Side-chain swaps in a nanobody against a bacterial monooxygenase

The target is an antibiotic biosynthesis monooxygenase from a Chloroflexota bacterium, or possibly one domain of it. The site is a largely helical surface that mixes nonpolar and charged side chains. All structures and binding effects described here are computed predictions, not experimental findings.

Target sequence: MAEVAIVRRVFLLPGREADALAWLHHTEPLRRAAGQTRQFVVRGLIDSHEYQWIQFWRSYEAYDTWRRGPTRADLNDQRGRFMTHEPTRAYDVVE

Starting nanobody (VHH) sequence: EVQLVESGGGLVQAGGSLRLSCVASGITVSGRFLAWYRQPPGNERDWVATIVKKSLVYADSVKGRFTVSRDNAKNTLYLQMNSLEPEDTATYYCWDHEASIWGQGTLVTVSS

Structure prediction before any mutation:
Amino acid sequence: MAEVAIVRRVFLLPGREADALAWLHHTEPLRRAAGQTRQFVVRGLIDSHEYQWIQFWRSYEAYDTWRRGPTRADLNDQRGRFMTHEPTRAYDVVE
Amino acid sequence: EVQLVESGGGLVQAGGSLRLSCVASGITVSGRFLAWYRQPPGNERDWVATIVKKSLVYADSVKGRFTVSRDNAKNTLYLQMNSLEPEDTATYYCWDHEASIWGQGTLVTVSS
Repeated sequence: MAEVAIVRRVFLLPGREADALAWLHHTEPLRRAAGQTRQFVVRGLIDSHEYQWIQFWRSYEAYDTWRRGPTRADLNDQRGRFMTHEPTRAYDVVE
Repeated sequence: EVQLVESGGGLVQAGGSLRLSCVASGITVSGRFLAWYRQPPGNERDWVATIVKKSLVYADSVKGRFTVSRDNAKNTLYLQMNSLEPEDTATYYCWDHEASIWGQGTLVTVSS
């Protein structure tokens, strides 16, 4: 099974940046329990309102199971309070 | 003003049980993203379990031994800890994501 990268551009809502970053941090253990291996949250150097949420998962199957599962659904109900996002893009890790 | 107050910690023999409480004020626990963390002596704070809406997720090290529940009428989050081991020794904290606050913690010491 090949490790994958799951990348999503997010925009943190004004005045809610600290809450959004805390959400991303404190939800990570739940993703790790489902097969996420690590994540990075990076902020645009040109547009400081733009972030990239970069996740690595042990396999696409693990990510897809998480994506369709009830825990992710429960978390998504809260995420919209803090950020908006673009569609996810998925990549194989080749190096 | 949001406050979380943990209680129920203490000294317990290995194999024993404890129930921790996290009483909330200024928020309603129903449906809320709440978590238990613990900090072993001299170590970083480790995730234990999370409850969000109906979803319950546990760290592998506690799965099957610890149970999270909430009592909406008492506005309280519980952590039932069974089959305690010396490595469960830590200060236990509850965390409220929305307010980004921790409680003051309650010490659990498990002796062999």

Residues are numbered sequentially along each chain, not by an antibody scheme. The binder's framework lies against target His26, Pro29 and Leu30, its CDR2 meets Thr71, Asp74 and Asp77, and CDR1 and CDR3 reach Trp23, Leu75, Phe82 and their neighbours. Each mutant is made from, and compared with, the template, meaning the best design so far. Every swap is in the binder.

1. Phe33 in CDR1 rests against target Thr27, Leu75 and Gln78. Does the p.Phe33Tyr mutant show enhanced predicted affinity over the template? Prediction: No, diminished. The mutant has no reliable pose from which to read contacts. The added hydroxyl may be crowded, or buried without a hydrogen-bonding partner. Phe33 stays.

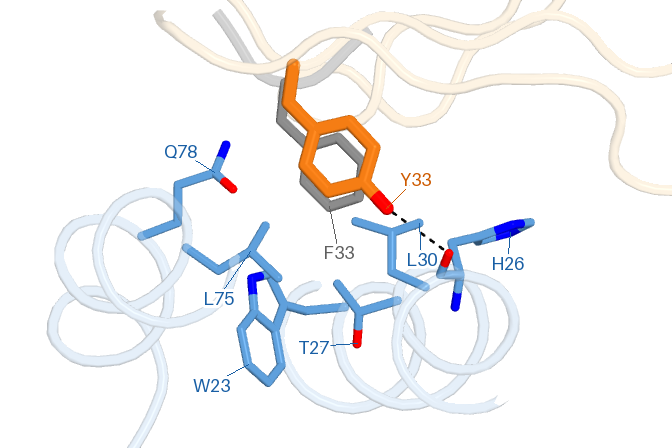
The p.Phe33Tyr swap near target Trp23, His26, Thr27, Leu30, Leu75 and Gln78, with the old side chain gray, the new one orange and target residues blue. Dashes in these pictures mark polar contacts in a single prediction; only those that persist from model to model count as bonds in the text.

2. Thr50 in CDR2 touches target Leu30. Would p.Thr50Ser hurt the modelled binding? Prediction: No, likely no real effect. Serine still reaches Leu30, which suggests that the threonine methyl group is dispensable. The template is unchanged.

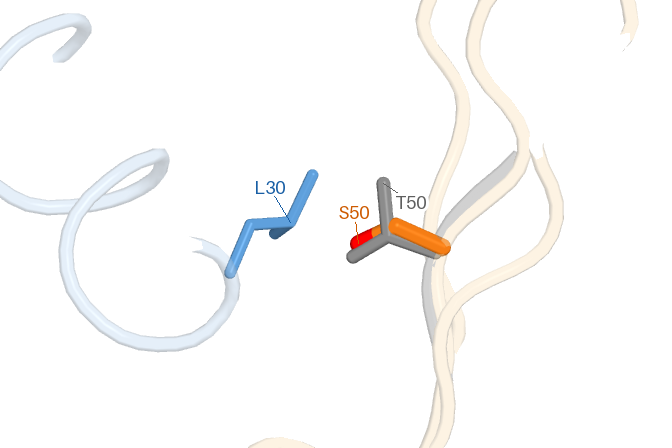
The p.Thr50Ser swap beside target Leu30.

3. Phe33, with its ring against target Thr27, Leu75 and Gln78, could also give way to an aliphatic side chain. Does p.Phe33Leu make the binder bind better in the model? Prediction: No, binding stays about the same. Leucine keeps only the Leu75 contact, while binder His97 gains a hydrogen bond to the backbone of target Trp23. Taken with the tyrosine mutant, this suggests that nonpolar character matters more here than an aromatic ring. The template keeps Phe33.

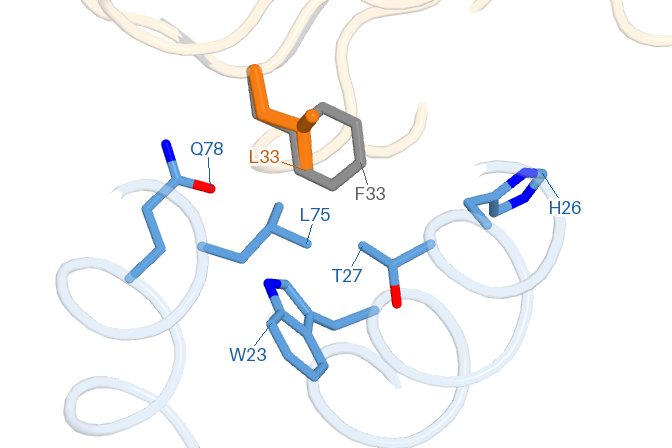
The p.Phe33Leu swap with target Trp23, His26, Thr27, Leu75 and Gln78.

4. Ser55 in CDR2 sits against target Thr71 and hydrogen-bonds to Asp74 through both side chain and backbone. In which direction does p.Ser55Asp push predicted binding? Prediction: Sharply downward. No dependable pose emerges. Aspartate is larger than serine and normally cannot donate a hydrogen bond, and its charge would probably repel Asp74. The swap is dropped.

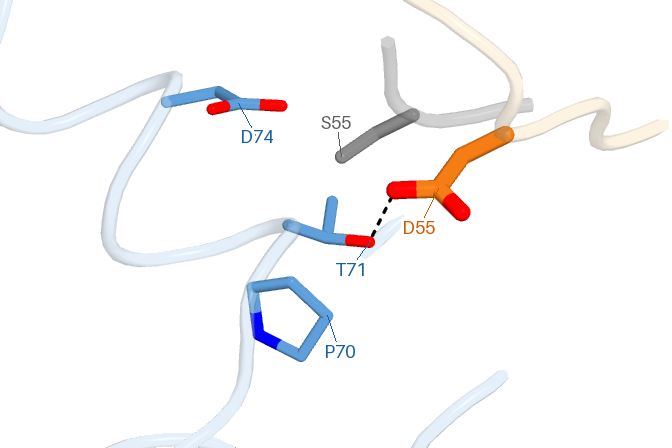
The p.Ser55Asp swap near target Pro70, Thr71 and Asp74.

5. Asparagine offers a neutral replacement for Ser55, the residue touching target Thr71 and bonded to Asp74. Is the p.Ser55Asn mutant expected to be a stronger binder than the template? Prediction: No, far weaker. Its placement on the target is uncertain. Since an uncharged hydrogen-bond donor also fares badly, repulsion cannot be the whole explanation at this position, and the size and geometry of serine probably matter. Ser55 remains.

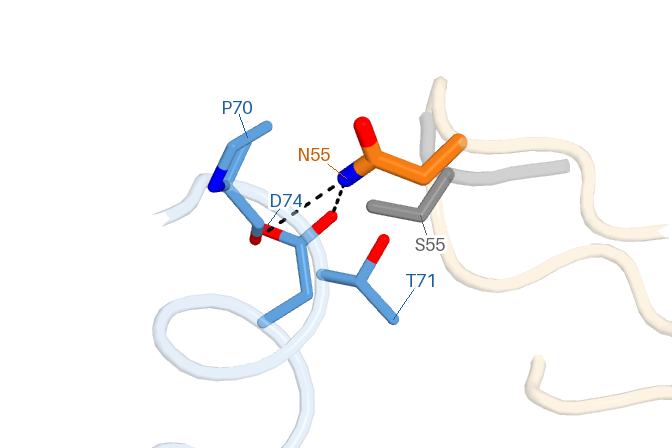
The p.Ser55Asn swap near target Pro70, Thr71 and Asp74.

6. His97 in CDR3 leans on target Trp23 and Phe82. Is modelled binding lost with p.His97Val? Prediction: Yes, binding declines. The model cannot place this mutant with confidence. A short, branched valine probably cannot stand in for a flat ring against these aromatic neighbours. His97 is retained.

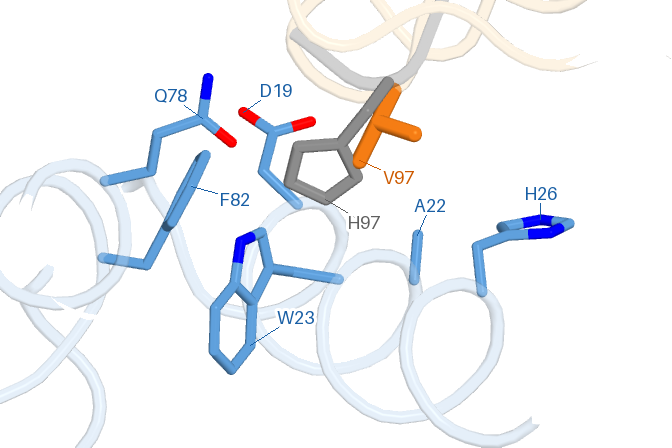
The p.His97Val swap among target Asp19, Ala22, Trp23, His26, Gln78 and Phe82.

7. Val52 in CDR2 is in contact with target Asp74. Does p.Val52Tyr enhance predicted affinity over the template? Prediction: No, it is greatly diminished. No trustworthy pose is found. Valine lies close against the helix, and there is probably too little room for an aromatic ring. The template stands.

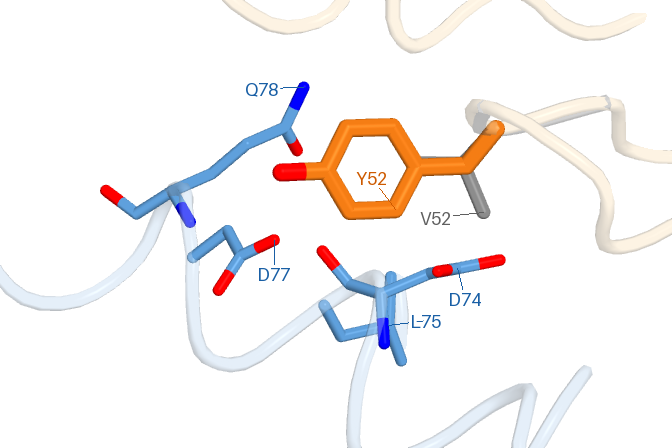
The p.Val52Tyr mutant laid onto the template's pose, with target Asp74, Leu75, Asp77 and Gln78.

8. Ser100 in CDR3 only grazes target Asp19 and Ala22. Would p.Ser100Gly hurt how the binder is predicted to stick? Prediction: No, it should make little difference. Glycine has no persistent contact with the target, so the serine side chain seems to contribute little in this template. The swap is not carried forward.

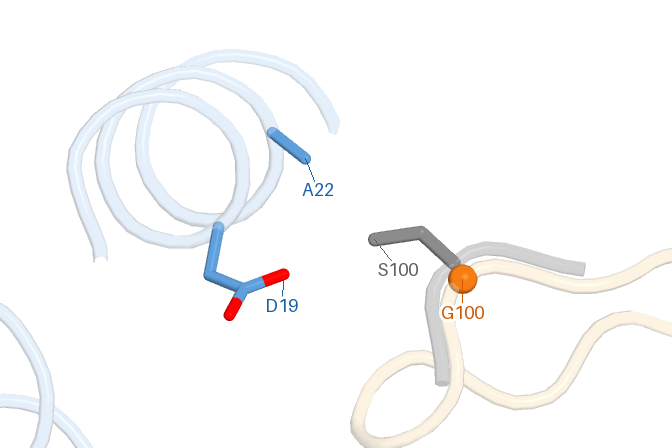
The p.Ser100Gly swap near target Asp19 and Ala22.

9. Lys54 in CDR2 makes only marginal contact with target Asp74. Does p.Lys54His improve computed binding? Prediction: No, it stays about level. His54 hydrogen-bonds to Asp74 through its backbone, which needs no particular side chain. The positive charge of Lys54 appears unimportant despite the acid nearby. The template keeps lysine.

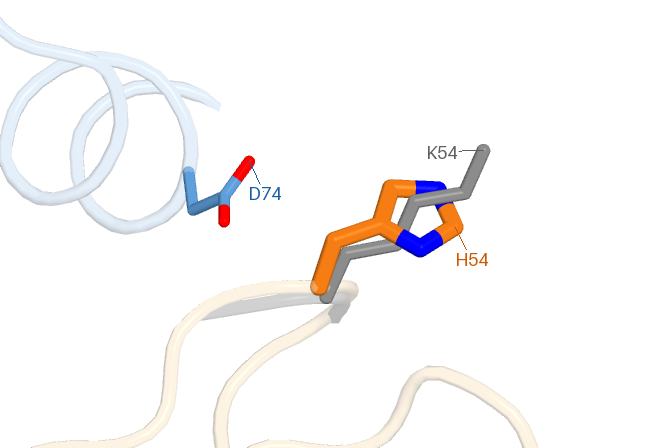
The p.Lys54His swap beside target Asp74.

10. Leu34 in CDR1 has no lasting contact with the target. Which way does p.Leu34Gln push predicted binding? Prediction: Upward. Gln34 makes no lasting contact either, but binder Tyr37, already hydrogen-bonded to target His26, now also packs against it. The effect is presumably indirect, perhaps a shift in how neighbouring side chains are presented, and the contacts do not settle the cause. This mutant becomes the template.

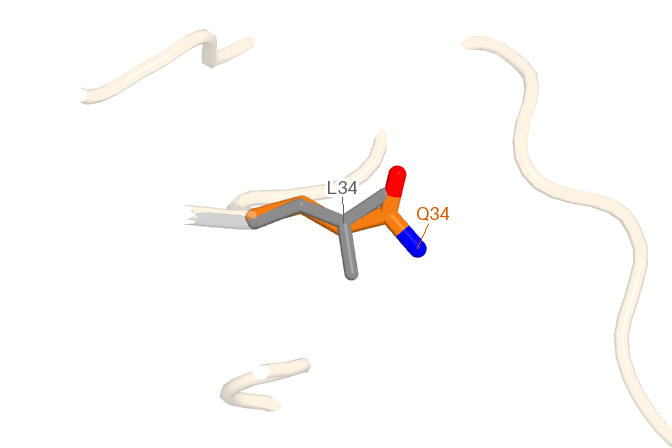
The p.Leu34Gln swap, with no target residue close enough to be drawn.

11. In the template carrying Gln34, Thr50 still touches target Leu30. Is the p.Thr50Ser mutant predicted to be a stronger binder in this setting? Prediction: Yes, stronger. Ser50 keeps the Leu30 contact. Binder Phe33 gains contact with Leu30 and loses it with Gln78, and binder Ser100 loses a hydrogen bond to target Asp19. Removing the methyl group may let Phe33 settle toward Leu30. The same swap was neutral in mutant 2, so any benefit seems to depend on Gln34. The template now carries both Gln34 and Ser50.

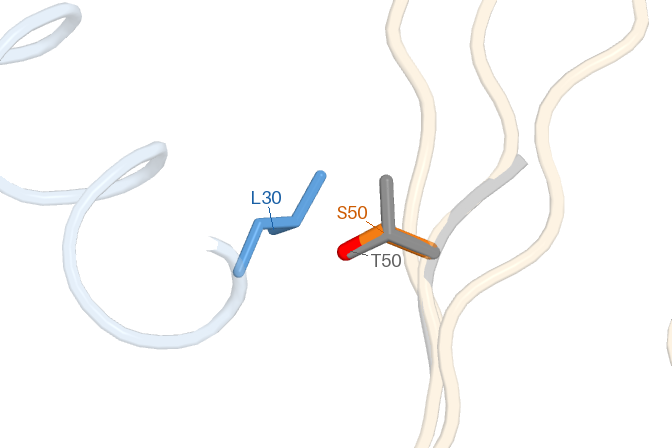
The p.Thr50Ser swap beside target Leu30.

12. Glu98 in CDR3 forms a salt bridge with target Arg81. Is modelled binding lost with p.Glu98Gln? Prediction: No, it is gained. The salt bridge disappears, and Gln98 holds no regular contact with the target. Binder Val52 and Lys53 both gain contact with target Gln78, while His97 loses contact with Ala22. An exposed salt bridge can be worth little once the cost of shedding water is paid, and giving this one up may let CDR2 sit closer to its helix. Gln98 joins the template.

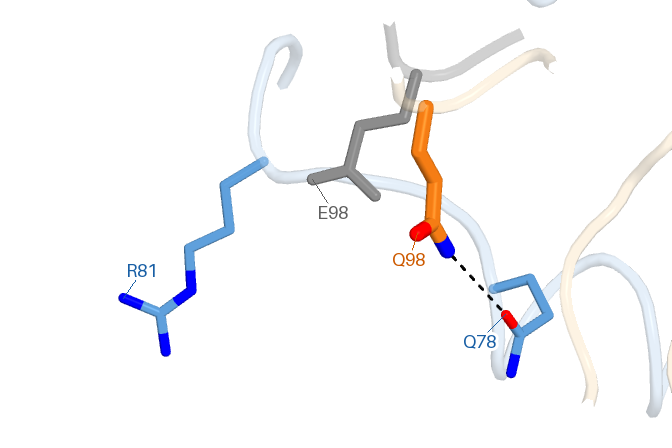
The p.Glu98Gln swap near target Gln78 and Arg81.

13. Val52 now nestles against target Asp74, Leu75 and Gln78. Does the p.Val52Trp mutant show higher computed affinity than the template? Prediction: No, much lower. The complex has no well-defined pose. As with tyrosine, the likely cause is a large ring in a space suited to a compact side chain. Val52 stays.

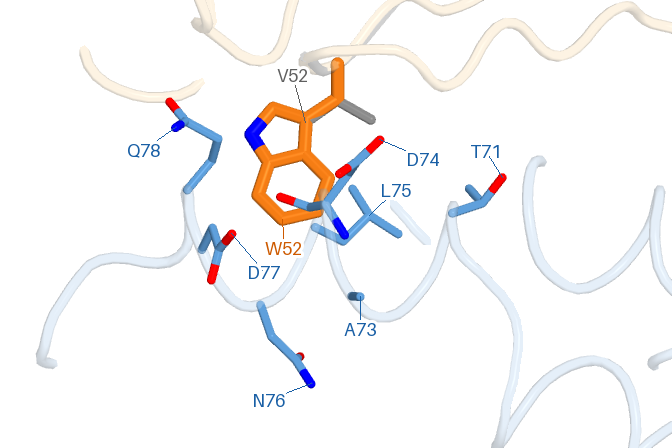
The p.Val52Trp mutant laid onto the template's pose, with target Thr71, Ala73, Asp74, Leu75, Asn76, Asp77 and Gln78.

14. Lys53 in CDR2 runs along target Asp74, Asp77 and Gln78 and forms a salt bridge with Asp77. Would p.Lys53Val hurt binding in the model? Prediction: Yes, it is expected to hurt badly. Valine touches only Asp74. The losses also spread, as binder Phe33 parts from Leu30 and Leu75, and Val52 from Gln78. Lysine's reach and charge probably help seat the whole binder, although this swap removes both and cannot separate them. Lys53 is kept.

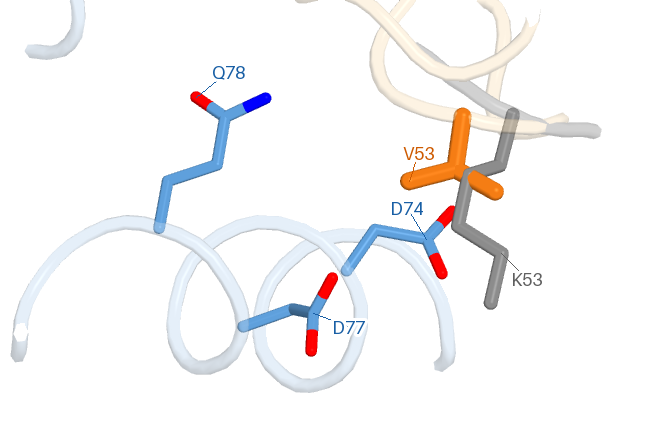
The p.Lys53Val swap with target Asp74, Asp77 and Gln78.

15. Ser55 now touches and hydrogen-bonds to both target Thr71 and Asp74, with its backbone also bonded to Asp74. Does p.Ser55Ala make for better predicted binding? Prediction: No, it binds far worse. The model yields no convincing pose. Alanine should fit wherever serine does, so the loss points to the hydroxyl and its hydrogen bonds. The template is unchanged.

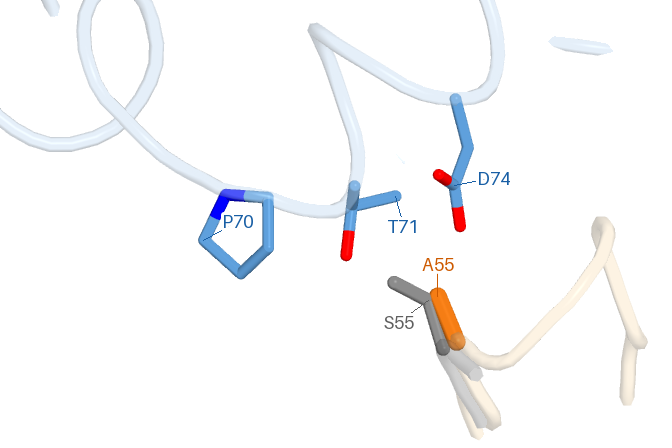
The p.Ser55Ala swap near target Pro70, Thr71 and Asp74.

16. The template with Gln34, Ser50 and Gln98 has Ser55 hydrogen-bonded to target Thr71 and Asp74. In which direction does p.Ser55Asp push predicted binding in this background? Prediction: Steeply downward. As in mutant 4, the pose is unreliable. The aspartate, asparagine and alanine results together suggest that this position needs a side chain that is both small and able to donate a hydrogen bond. Ser55 stays.

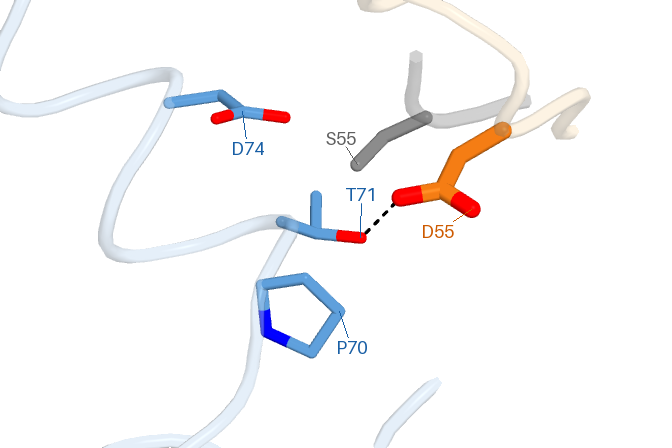
The p.Ser55Asp swap with target Pro70, Thr71 and Asp74.

The best design is mutant 12, which carries p.Leu34Gln, p.Thr50Ser and p.Glu98Gln. It is predicted to bind far better than the starting nanobody, and its interface is modelled with confidence.

Final sequence: EVQLVESGGGLVQAGGSLRLSCVASGITVSGRFQAWYRQPPGNERDWVASIVKKSLVYADSVKGRFTVSRDNAKNTLYLQMNSLEPEDTATYYCWDHQASIWGQGTLVTVSS

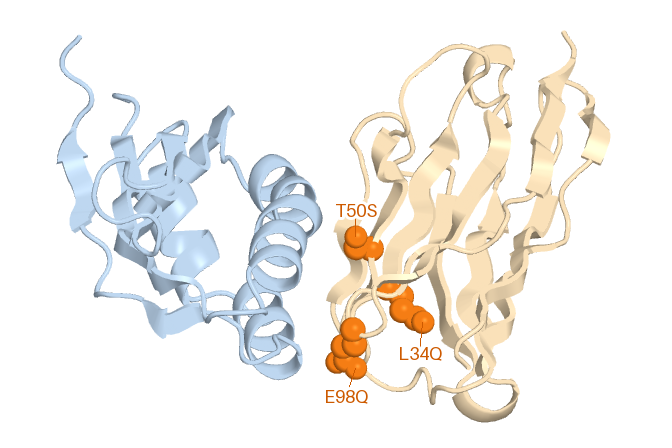
The whole final complex, with the target pale blue, the binder pale orange and the side chains that differ from the start shown as orange spheres.

Against the acidic target helix, the predictions favor a closely fitted CDR2: a compact Val52 against Asp74, Leu75 and Gln78, a long, positive Lys53 reaching Asp77, and the small hydroxyl of Ser55 bonding to Thr71 and Asp74. They also favor a nonpolar side chain at binder position 33, where phenylalanine contacts target Trp23, His26, Thr27, Leu30 and Leu75, and the ring of His97 against Trp23 and Phe82. Binder Tyr37, Trp95 and Trp102 meet target His26, and Trp47 and Val57 cover Leu30, though none of these is tested by a swap.

Around this core, the predictions favor glutamine at binder positions 34 and 98, and serine at 50 once Gln34 is present, while positions 54 and 100 tolerate the swaps tried. They argue against large aromatics at 52, valine at 53 or 97, tyrosine at 33 and every replacement tried for Ser55. They also distinguish between salt bridges: the lysine that reaches target Asp77 appears worth protecting, whereas the pairing with Arg81 can be given up.